# Shaping a minibinder for a Bosea CII family protein

The target is a phage regulatory CII family protein from Bosea. The binding site combines a helix bearing leucines and positively charged side chains with the loops beside it.

Target sequence: MDFSSLDTAEPGFLLLKRASRLLIKAAGGLQAAGEITGRSHEQMRRYGDPVSPESLPVHLAMRLEAECGQPYVTRALAEASGHALRPMQGRGSDGGLPLAFAEATMAGAEFHREVALAKADGVITPNEENAIARAGAKAQAAIGTVLAVVAGAAPPVPPPASPDATPAQDGQVSRPVLRSVGEAGR

Starting minibinder, 66 residues: SIEELKDRLADLALDYADEKSDFIYNSAMFLIDEILRLAKKTGDEDAYEFAKDLRKKLKKIKKDNQ

A model of the two together, with the target as the first chain:
């Protein structure tokens, strides 16, 4: 590889740029993201600019993702390495289970359809093999998402024994959790 | 304005890197031609180079996906 200049047309680089641009928009745009990260409006613009070689630093991506609640950059990095991202807890995303189930149902149906079409021929062609593989990978990822959501809500699997795994007070919810987010001028 | 066209082109180019749709490619190429025309007319060298760079990148992505 010639390193005399940055290859900003590399697909992985551009996908990371796309994720950074989406994250900055989700955090409230260039000015809001700059306030969250302590970076200038122009530097934030360059992080999402496909012609700029500057990349959003990982620690700033973490701050932005925590603020907006969406792991755009983290997901892009996982996918670039051949992995799917799944949430560690499903309780805060309870509204996601019906959608995750619907996506898994649709992806599974497409996988079964591709296998059935190939089997009807009696000969699996390379094109059919590729279609089965793509549908299978999509179905596995969708099922993985459902399992991650269910595992966060599944009562029969105890957490590892640890003092930091102490559950919240049983049956006593004495303080309502206010989810208002004040604007931070820093 | 030309800055709005540049912003929309950046979105399309990055979307094309993710989803290699002919529709996205053709839409981006249409915007590139418009930006090049306006940049030449107004003398906006930065917009001109921006559009040229993205044209080169998109053509490379399309070629590599064939």
């Amino acid at each position: 590889m010639d390193f005399s200049s940055l290859d900003t047309a590399e697909p992985g680089f551009l996908l990371l740029k796309r994720a950074s641009r989406l994250l900055i928009k989700a955090a409230g745009g260039l000015q809001a993201a700059g306030e969250i990260t302590g970076r200038s409006h122009e530097q934030m613009r360059r992080y999402g600019d496909p012609v700029s070689p500057e990349s959003l630093p990982v620690h700033l991506a973490m701050r932005l993702e925590a603020e907006c609640g969406q792991p755009y950059v983290t997901r892009a990095l996982a996918e670039a390495s051949g992995h799917a991202l799944r949430p560690m807890q499903g309780r805060g995303s309870d509204g996601g289970l019906p959608l995750a189930f619907a996506e898994a149902t649709m992806a599974g149906a497409e996988f079964h359809r591709e296998v059935a079409l190939a089997k009807a021929d009696g000969v699996i062609t390379p094109n059919e093999e590729n279609a089965i593989a793509r549908a299978g990978a999509k179905a596995q990822a969708a099922i993985g998402t459902v399992l991650a959501v269910v595992a966060g809500a599944a009562p029969p699997v105890p957490p590892p024994a640890s003092p930091d795994a102490t559950p919240a007070q049983d049956g006593q919810v004495s303080r309502p959790v206010l989810r208002s987010v004040g604007e931070a001028g820093r | 304005s030309i800055e709005e066209l540049k912003d929309r082109l950046a979105d399309l180019a990055l979307d094309y890197a993710d989803e290699k749709s002919d529709f996205i490619y053709n839409s981006a190429m249409f915007l590139i031609d418009e930006i090049l025309r306006l940049a030449k007319k107004t003398g906006d060298e930065d917009a001109y180079e921006f559009a040229k760079d993205l044209r080169k990148k998109l053509k490379k992505i399309k070629k590599d996906n064939q």

Every structure here is modelled, and every verdict on binding is a prediction drawn from those models, with nothing measured.

At the start, binder helix 1 lies against the target helix, where its aspartates pair with target R18, R21 and K25. Binder helix 3 meets the loops at target T8, A9, P50 and V51. Each variant is made from, and compared with, the best design so far, which I call the parent. Swaps carry forward only where I say so.

## Around target P50 and R21

L to F at position 54 together with K to E at position 57: a worse predicted binder. In the parent, L54 rests on target P50 and V51, while K57 hydrogen bonds to target T8 and lies against T8 and A9. The variant has no reliable pose. A bulkier ring or a reversed charge could each disturb these loop contacts, and the pair doesn't separate them.

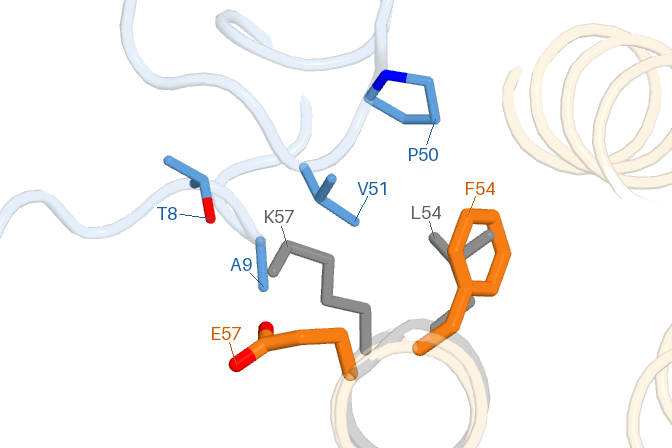
L to F at 54 and K to E at 57, overlaid on the parent's pose, with old side chains gray, new ones orange and target T8, A9, P50 and V51 blue. Dashes in these pictures mark polar contacts in a single prediction; some don't hold up in repeat predictions, and the text doesn't count them.

Relative to the parent, A to I at position 10 is predicted to bind worse. The alanine's methyl sits against target P50, and with isoleucine the model can't place the binder with confidence. My inference is that a branched side chain needs more room than this spot offers.

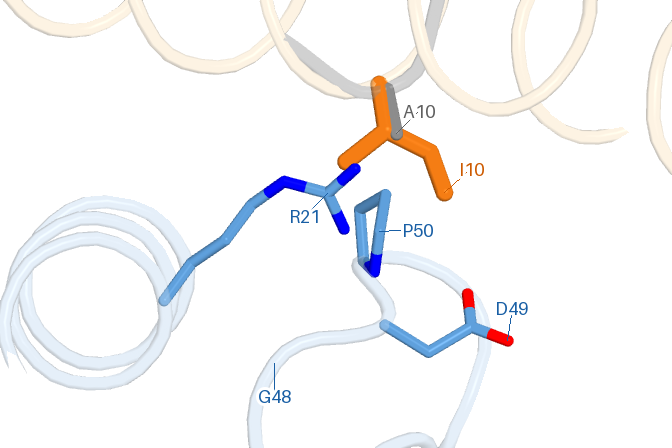
A to I at 10, overlaid on the parent's pose, near target R21, G48, D49 and P50.

Predicted binding by the variant with D to Q at position 7 and L to V at position 14 trails the parent's. Binder D7 forms a salt bridge with target R21, and binder L14 nestles among target L14, K17, R18, R21 and P50. No dependable pose emerges after the swaps. Glutamine lacks the charge and valine has less reach, so either could be responsible.

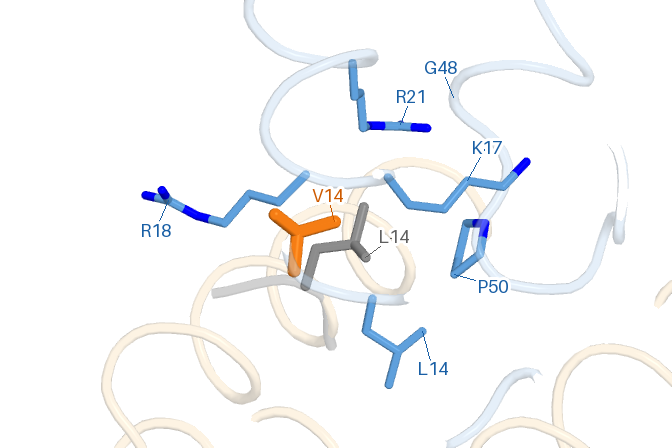
L to V at 14, overlaid on the parent's pose, among target L14, K17, R18, R21 and P50.

The computed outcome of D to W at position 7 is a loss in binding. The aspartate holds target R21 through both a salt bridge and a backbone hydrogen bond, whereas the variant's placement is uncertain. Like glutamine, tryptophan cannot supply a negative charge, which suggests that the charge pairing matters, though bulk may also hurt.

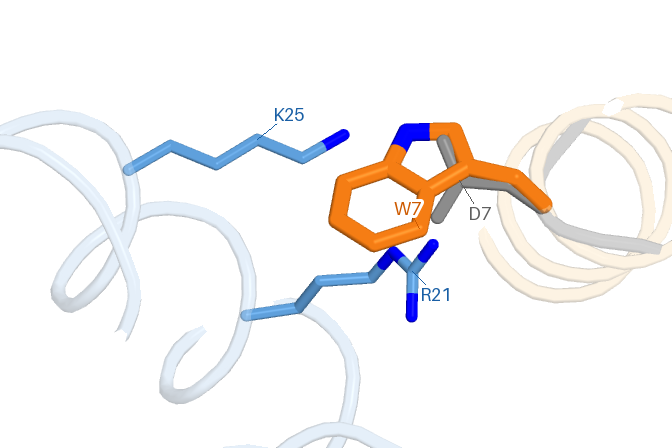
D to W at 7, overlaid on the parent's pose, beside target R21 and K25.

## The target loop from D49 to V51

With F to K at position 50 in place, modelled binding is weaker than the parent's. The phenylalanine leans on target V51, and the lysine variant finds no convincing pose. A flexible, charged chain is probably a poor substitute for a ring against valine, even with target D49 nearby.

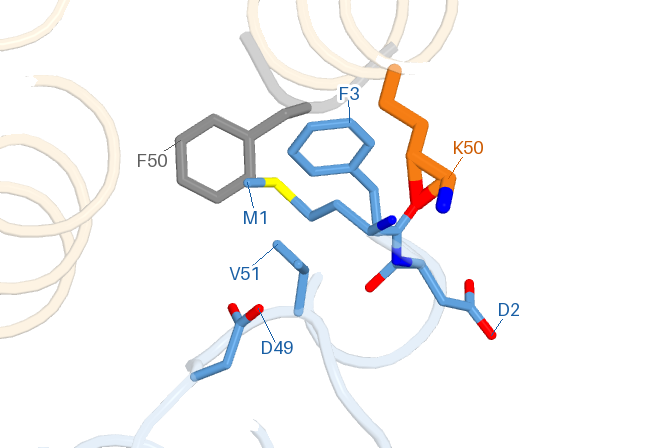
F to K at 50, with target M1, D2, F3, D49 and V51.

For the variant with F to W at position 50, predicted affinity rises sharply. Tryptophan keeps the contact with target V51, extends onto target D49 and hydrogen bonds to it. The likely advantage is that indole offers both a broader face and an NH donor, which phenylalanine lacks. Binder K57 loses its packing against target T8, but this variant becomes the parent.

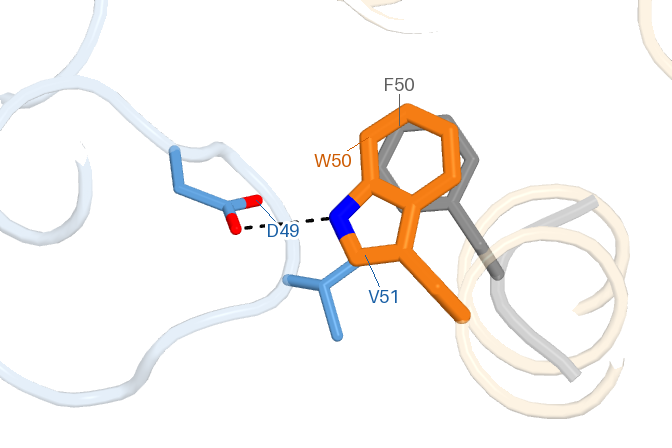
F to W at 50, beside target D49 and V51.

W to L at position 50: a far worse binder by prediction. The tryptophan's hold on target D49 and V51 gives way to an unsettled pose. Leucine is hydrophobic but has neither a ring nor a side-chain donor, so greasiness alone seems insufficient here.

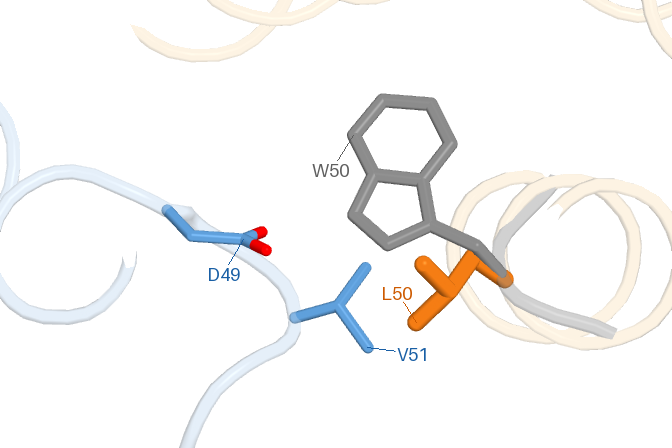
W to L at 50, overlaid on the parent's pose, beside target D49 and V51.

## Along the target helix and its neighbouring loop

Relative to the parent, A to G at position 10 is expected to bind worse. Alanine sits on target P50, while glycine only grazes P50 and target R21. Glycine also tends to destabilize helices. Taken with the isoleucine result, this suggests a space sized for about a methyl group.

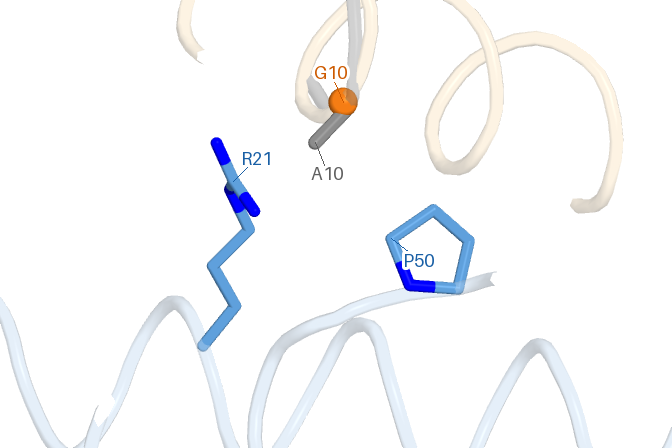
A to G at 10, near target R21 and P50.

Modelled binding by the variant with D to R at position 11 and K to A at position 57 falls far behind the parent's. Binder D11 forms salt bridges with target R21 and K25, and binder K57 hydrogen bonds to the backbone and side chain of target T8. The variant cannot be placed reliably. Arginine would face like charges and alanine's methyl cannot hydrogen bond, so both swaps are suspects.

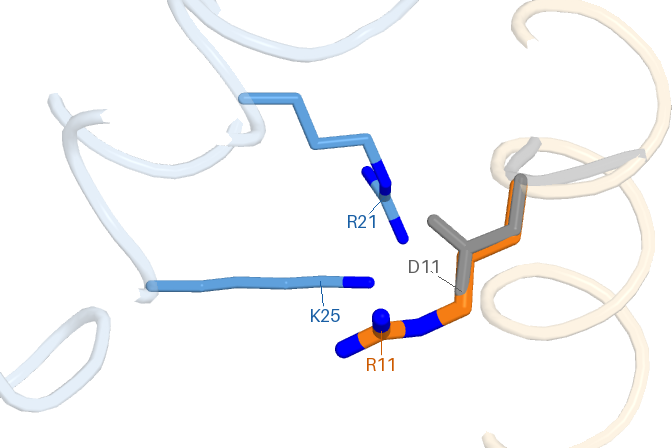
D to R at 11, overlaid on the parent's pose, facing target R21 and K25.

The predicted outcome of A to V at position 17 is an improvement. Alanine touches only target L14, while valine also reaches target P11 and L15, apparently filling out a hydrophobic patch. Elsewhere, binder K57 regains its packing on target T8 and adds a hydrogen bond to the backbone of target P50. V17 joins W50 in the parent.

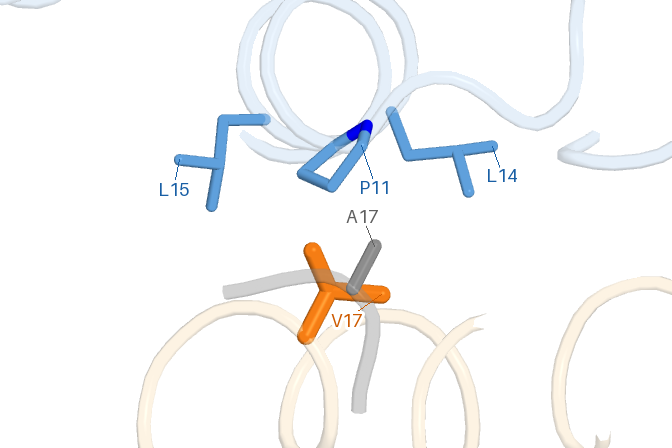
A to V at 17, with target P11, L14 and L15.

With L to G at position 14 in place, computed binding is much weaker than the parent's. The leucine spans target L14, K17, R18 and P50, but glycine makes just a backbone hydrogen bond to R18. Binder A10, W50 and I61 pick up contacts, while binder K57 loses its bond to target P50. Those gains apparently can't make up for removing a central hydrophobic side chain.

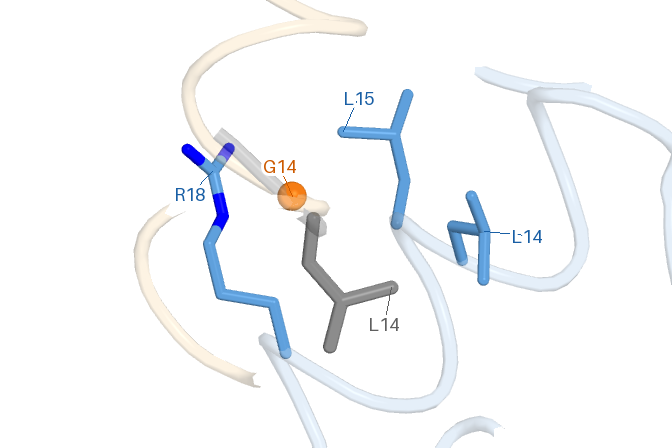
L to G at 14, with the parent overlaid on the variant's pose, near target L14, L15 and R18.

For the variant with L to W at position 54, predicted affinity falls steeply. Leucine fits against target P50 and V51, and tryptophan leaves no trustworthy pose. Crowding is a plausible cause, and it would also fit the earlier variant carrying phenylalanine here.

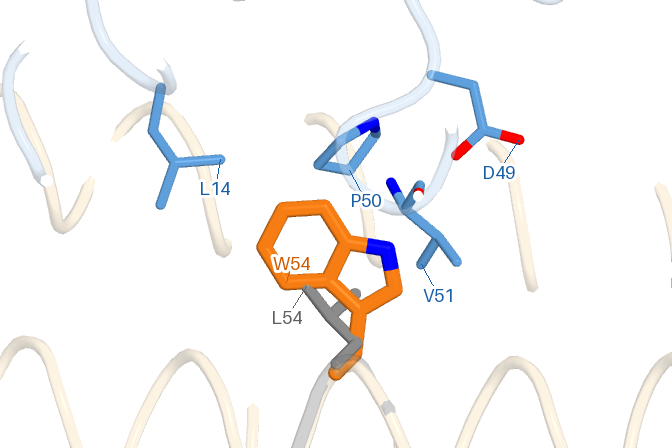
L to W at 54, overlaid on the parent's pose, among target L14, D49, P50 and V51.

## The ends of the binder helices and the adjoining loop

S to T at position 21: essentially no change in predicted binding. This position lies in a binder loop, and neither residue keeps a lasting contact with the target, so the extra methyl probably has little to act on.

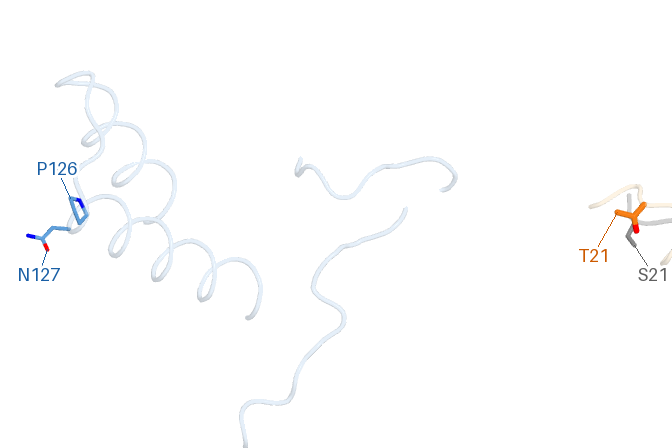
S to T at 21, with target P126 and N127.

Relative to the parent, D to A at position 18 plus D to L at position 64 is predicted to bind better. On helix 1, A18 still touches target R18 but gives up the salt bridge and the contact with target L15. On helix 3, L64 settles onto target P11, where the aspartate had no consistent partner, and binder I61 now meets target P11 and L14. The added hydrophobic contact may outweigh the lost charge pair, though neither swap is tested alone. Both carry forward.

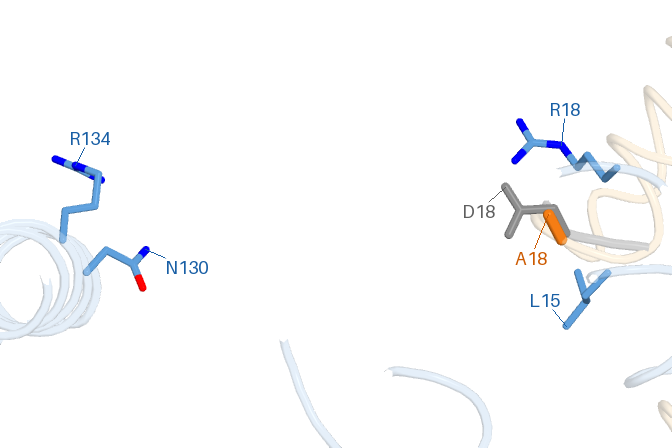
D to A at 18, with target L15, R18, N130 and R134.

Computed binding by the variant with K to R at position 60 resembles the parent's. Either residue forms a salt bridge with target D7 and lies against target A9, so the two positive side chains look interchangeable. The parent keeps its lysine.

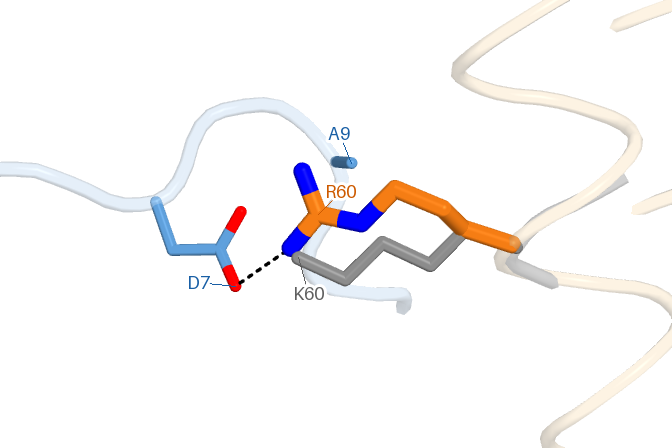
K to R at 60, beside target D7 and A9.

The modelled outcome of V to A at position 17 with K to E at position 57 is a large loss. A17 retains target L14 but lets go of P11 and L15. E57 keeps none of the lysine's contacts with target T8, A9 and V51, and binder I61 and L64 both come off target P11. Undoing the valine probably costs something, and glutamate may be repelled by target D7 and E10, but each swap's share is unknown.

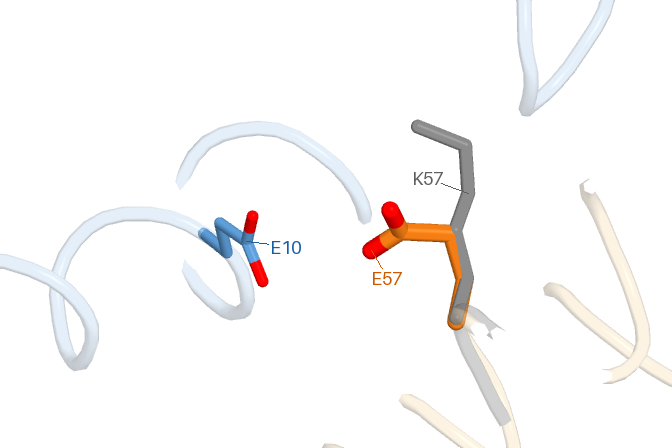
K to E at 57, with the parent overlaid on the variant's pose, near target E10.

## The whole interface

The best design carries A to V at position 17, D to A at position 18, F to W at position 50 and D to L at position 64. It is predicted to bind far better than the start, and its interface is modelled with confidence.

Final sequence: SIEELKDRLADLALDYVAEKSDFIYNSAMFLIDEILRLAKKTGDEDAYEWAKDLRKKLKKIKKLNQ

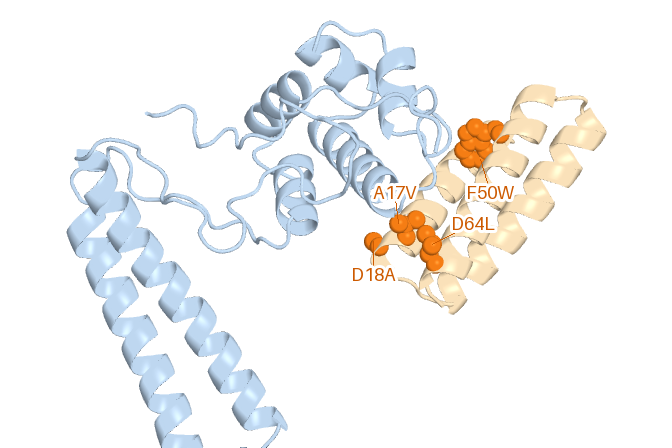
The final complex, with the target pale blue, the binder pale orange and side chains that differ from the start as orange spheres.

On binder helix 1, the predictions favor acids at 7 and 11 facing target R21 and K25, alongside the untested D15 paired with target R18. Next to them they favor carefully sized nonpolar residues: alanine at 10, leucine at 14 and valine at 17. Alanine at 18, tried only together with leucine at 64, suggests that not every salt bridge is needed.

On helix 3, they favor tryptophan at 50 for target D49 and V51, leucine at 54, and hydrophobic cover for target P11 from 61 and 64. Lysine and arginine serve equally at 60. Lysine at 57 looks worth keeping, though it is only ever replaced in double swaps.

The predictions argue against glycine at 10 or 14, extra bulk at 10 or 54, tryptophan at 7, and lysine or leucine at 50. With less certainty, they also argue against reversing the charge at 11 or 57.